The starting design is a 92-residue minibinder against YukD, a type VII secretion system (Wss) protein from Paenibacillus.

Target sequence: MNYTVVTVIAMPSGKEFDLELPSDLPLQQLSPALLASVGDEIPEEAEPALRLSVSEYGLSWSDIDPGLTLQEAGVVDGMFMRVERV

Starting binder: NLLSPGGVKILFPSKKPGAFRGERVAFKLEYASLSDEQRESFREVAYLVYKGEDPREAAEKFIEKNKDDKKAVELIKRYVELAERIAEAEAQ

Structure prediction before any mutation:
């Protein structure tokens, strides 16, 4: 399985997690595992809907289609992802 | 297996915004350059850190297995030191 190493920022707390994520699975398939990893930083709901965005340097953010994989979205090692429940 | 079935692997526990960011980014880029076998072995050490257990004996085993790879040896040493500093900062 291919992995990408990223910083995940859980909103609204802004706490940061350094994670290794599968790069060949759709992001919406990863949502339960992401929530389990960052849990208390995001308010719970029965079916989590996540807003995902990516940044090369943590300054400028682009939303990610959760139907894409990290590979398809062009996310490479060292990049930042921002996760918030909507 | 003790690893998450969701495929997400935790390298460092949660941190306050921005804490140690430069060192963490440098670590992730070097970690990504390790072979799959090296990363699997490295994760055994990272799992102990995640559980709050002493990783030093496992880190020494990693060093012995990888003694001919100076970058990998330096990386596990930096990981253990950085993980301790993060845990100390988060305990305040």
């Amino acid at each position: 399985m291919n992995y990408t190493v990223v910083t995940v920022i859980a909103m609204p707390s802004g706490k940061e997690f350094d994670l290794e994520l599968p790069s060949d699975l759709p992001l919406q398939q990863l949502s339960p595992a992401l929530l389990a990893s960052v849990g208390d930083e995001i308010p719970e709901e029965a079916e989590p809907a996540l807003r995902l965005s990516v940044s090369e340097y943590g300054l400028s953010w682009s939303d990610i289609d959760p139907g894409l994989t990290l590979q398809e979205a062009g996310v490479v090692d060292g990049m930042f992802m921002r996760v918030e429940r909507v | 297996n003790l690893l998450s079935p969701g495929g997400v692997k935790i390298l460092f526990p949660s941190k306050k915004p921005g804490a140690f960011r430069g060192e963490r980014v440098a670590f992730k880029l070097e970690y990504a350059s390790l072979s799959d076998e090296q990363r699997e072995s490295f994760r055994e050490v990272a799992y102990l850190v995640y559980k709050g257990e002493d990783p030093r004996e496992a880190a020494e085993k990693f060093i012995e297995k990888n003694k001919d790879d100076k970058k990998a040896v330096e990386l596990i040493k930096r990981y253990v030191e950085l993980a301790e500093r993060i845990a100390e900062a988060e305990a305040q």

The binder's strand pairs backbone to backbone with a target strand carrying the acidic Glu16, Asp18 and Glu20. The binder's first helix lies alongside, and arginines from its first and second helices form salt bridges with those acids. Just before the strand, binder Val8 rests against target Leu19, Leu21 and Ala33.

All structures here, and all gains and losses in binding, are computational estimates rather than measurements. Each candidate adds mutations to the reference, meaning the best binder so far, initially the starting design.

## Candidate 1

The mutations are Pro5→Asn and Lys9→Tyr. Pro5 has no stable contact, while Lys9 lies against target Tyr3 and Glu20 and pairs with the latter's backbone. This binder is predicted to bind more avidly and becomes the reference.

Tyr9 keeps the backbone bond and the Tyr3 contact, and Asn5 stays free. Aromatic packing may help, though the mutations are not separated and some hydrogen bonds to target Glu16 and Asp18 disappear.

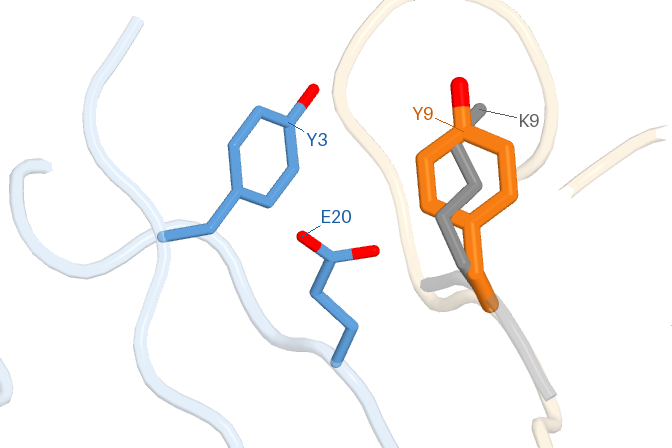
Binder Lys9→Tyr near target Tyr3 and Glu20, with the old side chain gray, the new one orange and target residues blue. Throughout, dashed lines are the polar contacts of just the one model drawn; the description keeps to bonds found in a majority of the models.

## Candidate 2

Val8→Ala shortens a residue touching target Leu21 and Ala33, and Leu11→Ile alters one paired with target Asp18. The computed outcome is strongly negative for binding, so the reference stands.

Ile11 keeps the pairing and adds target Val5, but Ala8 only grazes its neighbours. A methyl group is probably too small for this hydrophobic patch.

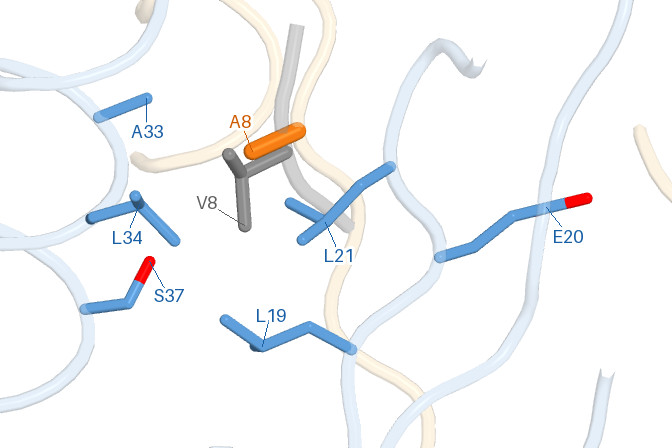
Binder Val8→Ala near target Leu19, Leu21 and Ala33.

## Candidate 3

Leu11→Pro replaces a backbone partner of target Asp18, and Lys15→Tyr a loop residue that brushes target Lys15 and Glu16. Were the binder to take on both, a large loss of binding would be expected. Neither is kept.

Tyr15 hydrogen-bonds to target Glu16 and Asp18, but Pro11 loses contact. Proline has no amide hydrogen and likely disrupts the strand pairing.

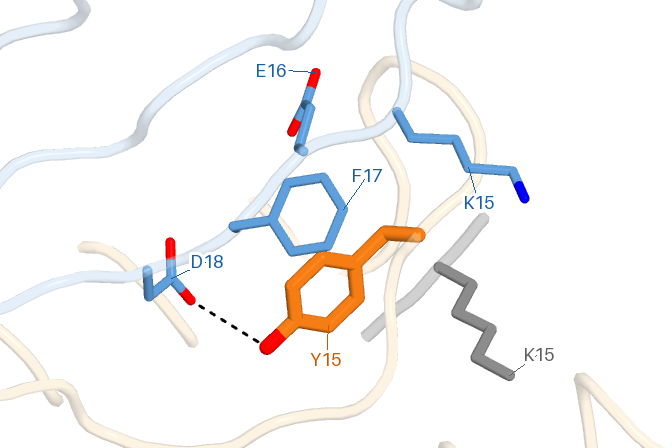
Binder Lys15→Tyr beside target Lys15, Glu16, Phe17 and Asp18.

## Candidate 4

This candidate combines Pro17→Lys and Val25→Tyr. Pro17 rests on target Gly14, and Val25 skims target Thr7, Gly78 and Phe80. The model has it binding less avidly than the reference, and it is dropped.

Tyr25 settles on target Gly78, while Lys17 hardly reaches Gly14 and binder Ala32 leaves target Asp77. Proline's rigidity may help hold the loop in place.

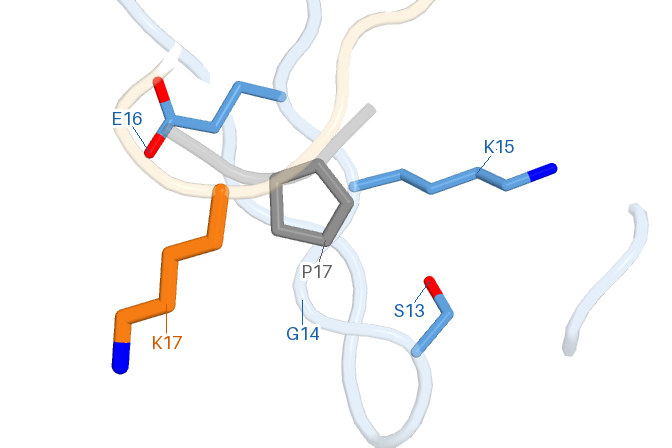
Binder Pro17→Lys near target Gly14 and Glu16.

## Candidate 5

Phe12→Gln changes a residue lying against target Asp18, and Arg43→Leu one that forms a salt bridge with target Glu20. The computed effect on binding is sharply negative, and the reference is unchanged.

The binder shifts: Gln12 has no lasting contact, Leu43 only grazes Glu20, and Tyr9 leaves target Tyr3. Losing either the hydrophobic side chain or the charge pair could be responsible.

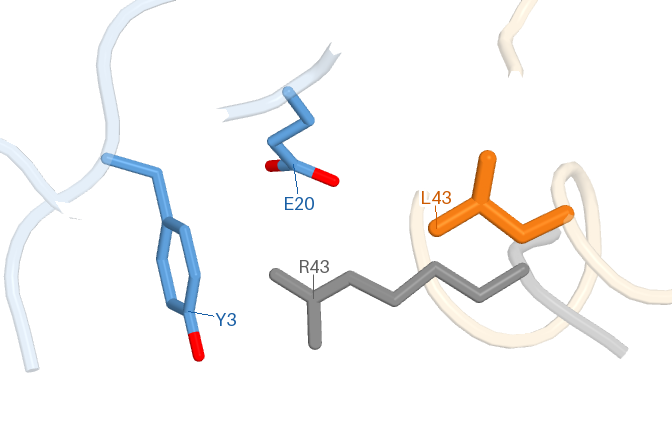
Binder Arg43→Leu near target Tyr3 and Glu20.

## Candidate 6

The mutations are Arg24→Asn and Leu29→Lys. Arg24 bridges target Glu16 and Asp18, and Leu29 leans on target Asp77. Adopting them would bring a large predicted loss, so both are discarded.

Asn24 scarcely reaches Asp18, and Lys29 forms no stable pair with Asp77. Binder Asn5 gains a hydrogen bond to target Ser37, but that probably cannot replace arginine's reach and charge.

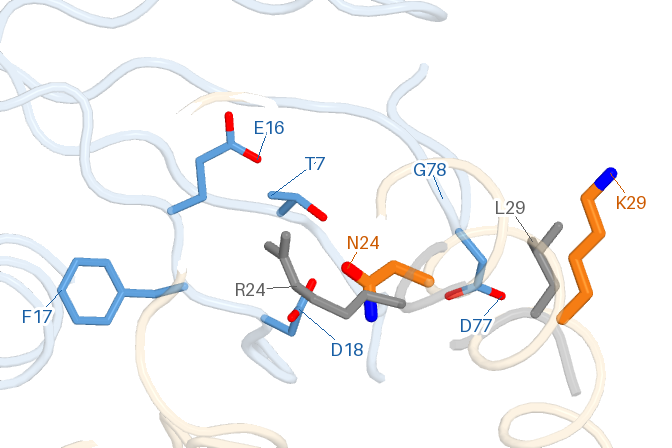
Binder Arg24→Asn and Leu29→Lys with target Glu16, Asp18 and Asp77.

## Candidate 7

Asn5→Gly alters a loop residue without a regular partner, and Ala32→Ile enlarges one touching target Asp77. This binder is expected to bind far less avidly than the reference and is set aside.

No reliable placement emerges, so contacts cannot explain the result. Crowding by isoleucine and a looser loop are both possible.

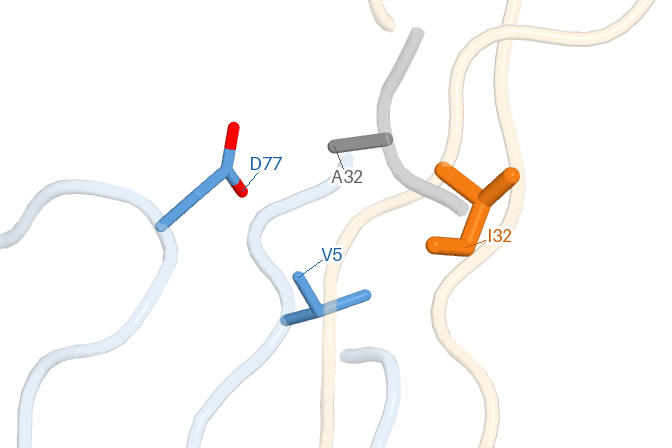
Binder Ala32→Ile overlaid on the reference pose, near target Val5 and Asp77.

## Candidate 8

Leu3→Glu changes a residue with no persistent contact, and Leu29→Ile one that rests on target Asp77. Computed against the reference, the outcome is negative for binding, and neither carries forward.

Ile29 still touches Asp77 and Glu3 stays free, so the contacts offer little explanation. Beta-branched isoleucine may suit the helix less well.

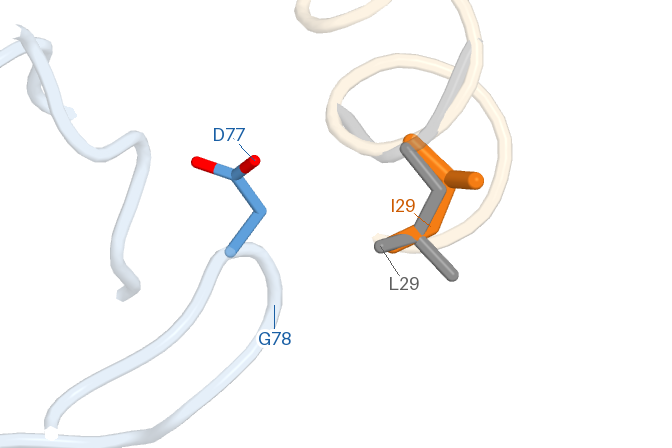
Binder Leu29→Ile beside target Asp77 and Gly78.

## Candidate 9

The mutations are Val8→Ile and Pro13→Ser. Val8 touches target Leu21 and Ala33, while Pro13 sits in the strand without a steady partner. Taking on both would improve predicted binding, and this becomes the reference.

Ile8 extends its reach to target Leu19 and Leu34, and Ser13 meets target Phe17. Binder Phe12 and Ser14 gain backbone bonds to target Asp18 and Glu16, respectively. A better-filled patch and a strand freed of proline may both contribute.

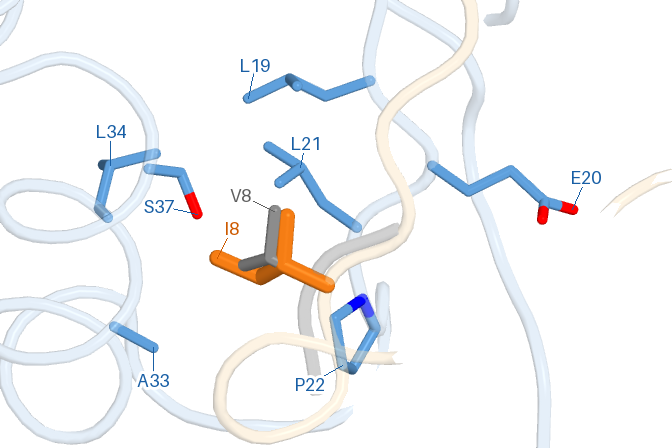
Binder Val8→Ile among target Leu19, Leu21, Ala33 and Leu34.

## Candidate 10

This candidate carries Phe12→Leu and Lys28→Leu. Phe12 pairs with and lies against target Asp18. Lys28 touches target Val5 and Val6, hydrogen-bonds to Thr7 and forms a salt bridge with Asp18. The binder is predicted to bind more avidly, making it the new reference.

Leu12 preserves the contacts of Phe12. Leu28 gives up the polar bonds but rests on target Val5 and Asp18. Nonpolar packing may serve better than burying a lysine here, though neither mutation is tested alone.

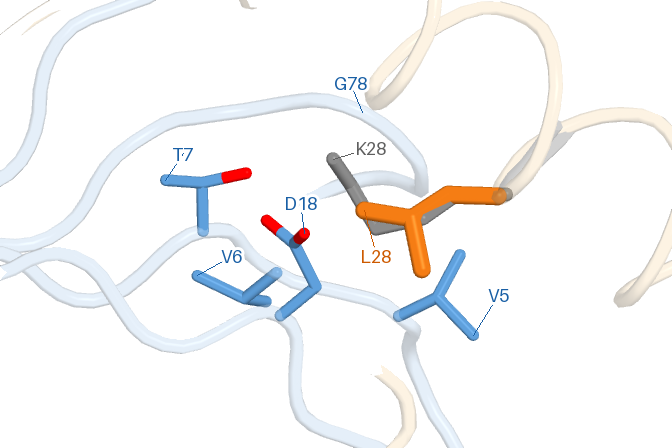
Binder Lys28→Leu near target Val5, Thr7 and Asp18.

## Candidate 11

Asn5→Gly replaces a residue brushing target Ala33, and Arg24→Ala one bridging target Glu16 and Asp18. The computed outcome is heavily negative for binding, and the reference holds.

The model finds no dependable pose. Removing the salt bridges is a likely cause, though glycine at position 5 also accompanies the uncertain pose of candidate 7.

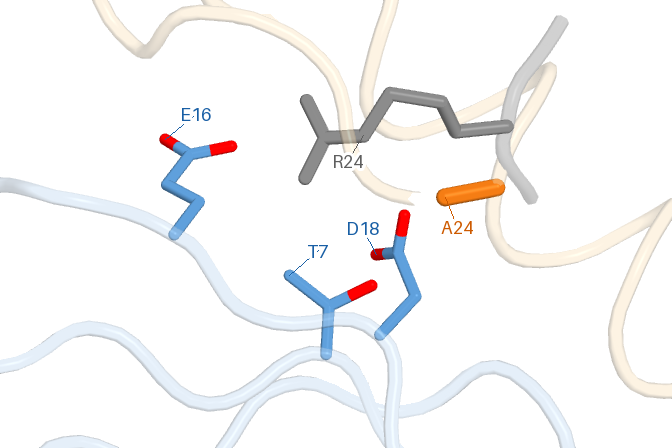
Binder Arg24→Ala overlaid on the reference pose, near target Thr7, Glu16 and Asp18.

## Candidate 12

The mutations are Ile8→Val and Ser14→Ala. Ile8 fills the patch around target Leu21, and Ser14 pairs with the backbone of target Glu16. With both, a steep loss of binding would be expected, so neither stays.

The binder moves, and neither new residue keeps contact. Valine holds this site in earlier designs, so its smaller size is probably only part of the explanation.

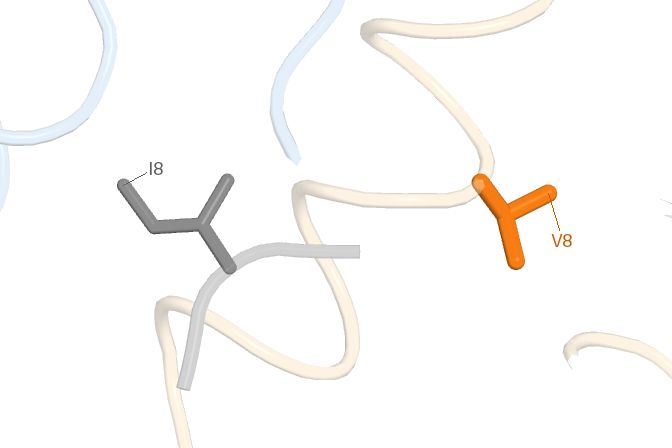
Binder Ile8→Val, with the reference binder overlaid on the candidate's pose.

## Candidate 13

Ile10→Leu changes a residue resting on target Leu19, and Leu12→Asn one paired with target Asp18. This binder should bind far less avidly in the model and is not kept.

The strand appears to slip along its partner: Leu10 now pairs with target Asp18, Asn12 meets Phe17, and Ile8 leaves the hydrophobic patch to pair with Glu20. As with glutamine, a polar residue at position 12 may unsettle the alignment.

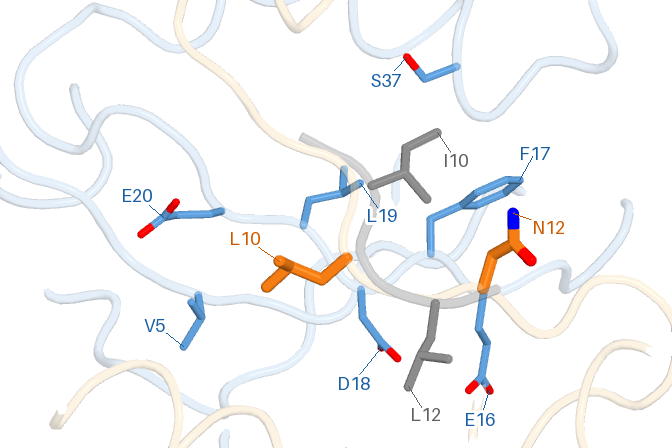
Binder Ile10→Leu and Leu12→Asn along target Phe17, Asp18 and Leu19.

## Candidate 14

The mutations are Arg21→Phe and Arg43→Gln. Arg21 forms a salt bridge with target Glu16 and touches Phe80, while Arg43 pairs with target Glu20. The computed effect is strongly negative for binding, leaving the reference in place.

The binder's position becomes uncertain. Removing positive charge opposite both ends of the acidic strand plausibly accounts for this.

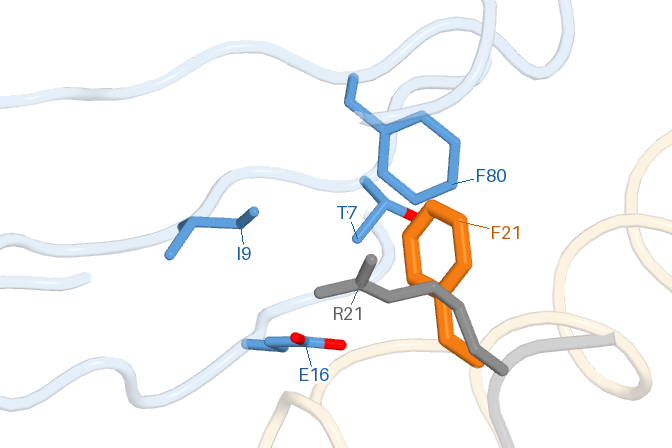
Binder Arg21→Phe overlaid on the reference pose, near target Glu16 and Phe80.

## Candidate 15

Pro17→Arg replaces the loop residue on target Gly14, and Leu29→Pro the helix residue on target Asp77. Together they would cause a large predicted loss, and both are dropped.

Arg17 maintains the Gly14 contact, but Pro29 only skims target Val5 and Asp77. Proline probably distorts the helix, and the loop may also miss the proline it loses.

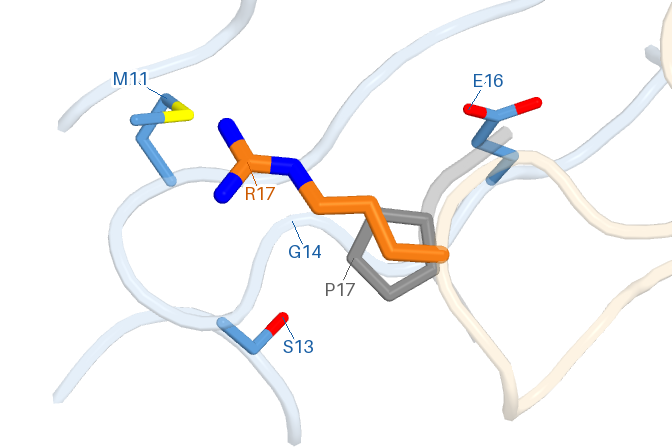
Binder Pro17→Arg near target Ser13, Gly14 and Glu16.

## Candidate 16

Arg24→Leu alters the partner of target Glu16 and Asp18, and Arg43→Ala a partner of target Glu20. The binder is expected to bind much less avidly than the reference, which is retained.

No trustworthy complex is obtained. Neither replacement can pair with a carboxylate, so the acidic strand likely loses much of its charge complement.

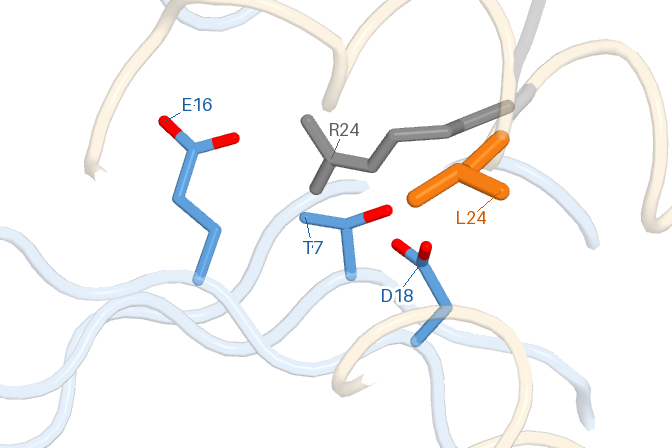
Binder Arg24→Leu overlaid on the reference pose, near target Thr7, Glu16 and Asp18.

## Candidate 17

The mutations are Lys15→Arg and Tyr31→Met. Binder Lys15 grazes target Lys15, while Tyr31 touches target Val5 and hydrogen-bonds to Glu20. The computed outcome is negative for binding, and neither is adopted.

Met31 still touches Glu20 but loses the hydrogen bond and Val5, suggesting that tyrosine's ring and hydroxyl are useful. Arg15 lies against target Lys15, where like charges may also repel.

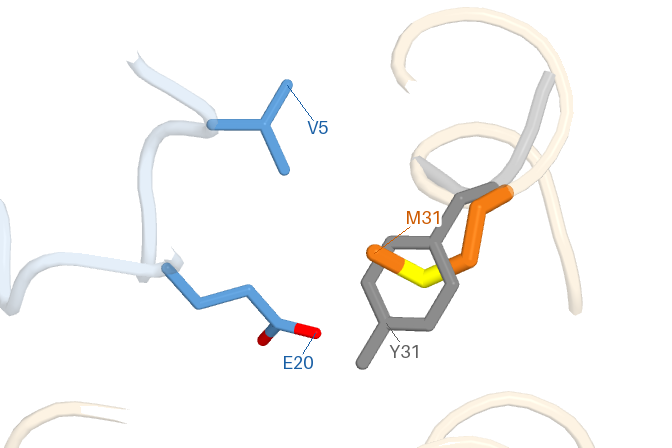
Binder Tyr31→Met beside target Val5 and Glu20.

## Candidate 18

Gly18→Arg changes a loop residue whose backbone hydrogen-bonds to target Glu16, and Arg24→Asn the residue bridging target Glu16 and Asp18. Were the binder to take these on, predicted binding would fall sharply. The reference stays.

The model cannot place the binder with confidence. The new arginine apparently fails to substitute for Arg24, and may strain a turn suited to glycine.

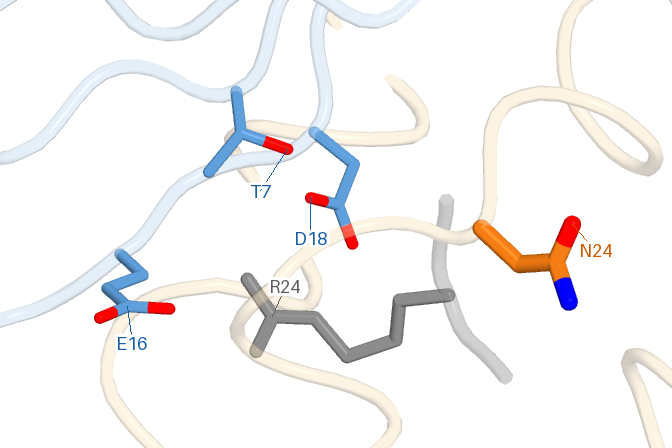
Binder Arg24→Asn overlaid on the reference pose, near target Thr7, Glu16 and Asp18.

## Candidate 19

The mutations are Leu12→Phe and Lys15→Tyr. Leu12 pairs with and rests on target Asp18, and binder Lys15 lightly touches target Lys15. This binder is predicted to bind less avidly and is not carried forward.

Phe12 keeps the same contacts, Tyr15 leans on target Lys15, and binder Arg24 loses its packing against target Glu16. These small differences do not clearly explain the loss.

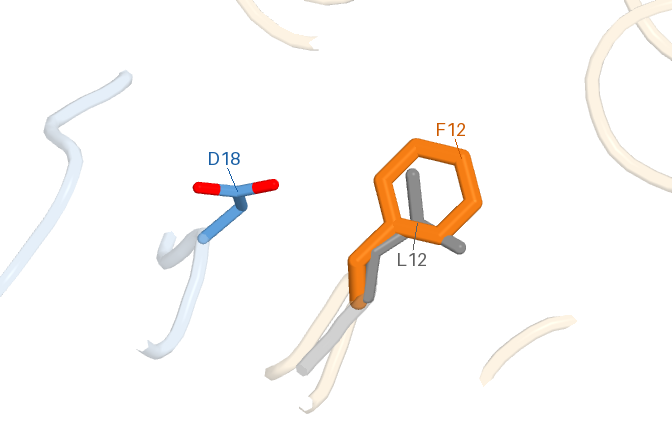
Binder Leu12→Phe beside target Asp18.

## The resulting design

Candidate 10 is the best overall, with a confidently modelled interface and far better predicted binding than the start. It carries Pro5→Asn, Val8→Ile, Lys9→Tyr, Phe12→Leu, Pro13→Ser and Lys28→Leu.

Final binder: NLLSNGGIYILLSSKKPGAFRGERVAFLLEYASLSDEQRESFREVAYLVYKGEDPREAAEKFIEKNKDDKKAVELIKRYVELAERIAEAEAQ

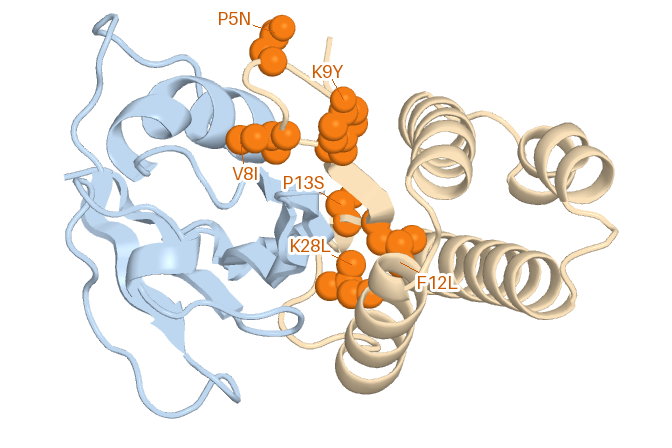
The final complex, with the target pale blue, the binder pale orange and side chains that differ from the start as orange spheres.

## What the target wants

The predictions favor a binder strand whose positions 9, 11, 12 and 14 pair with the target backbone from Glu20 to Glu16. Hydrophobic side chains appear to hold it there: Ile8 in the target's Leu19, Leu21, Ala33 and Leu34 patch, Tyr9 on target Tyr3, Ile10 on target Leu19, and leucine at position 12.

They also favor long, positive side chains facing the target's acids, with binder Arg21 at Glu16, Arg24 across Glu16 and Asp18, and Arg39 and Arg43 at Glu20. Binder Tyr31 adds a hydrogen bond to target Glu20, while leucines at positions 28 and 29 cover target Val5 and Asp77.

Because mutations come in pairs, individual effects remain inferences. Still, the predictions argue against neutral replacements for arginines 21, 24 and 43, a smaller residue at 8, a polar one at 12, glycine at 5, and proline in the pairing strand or first helix, while favoring the proline in the loop at 17.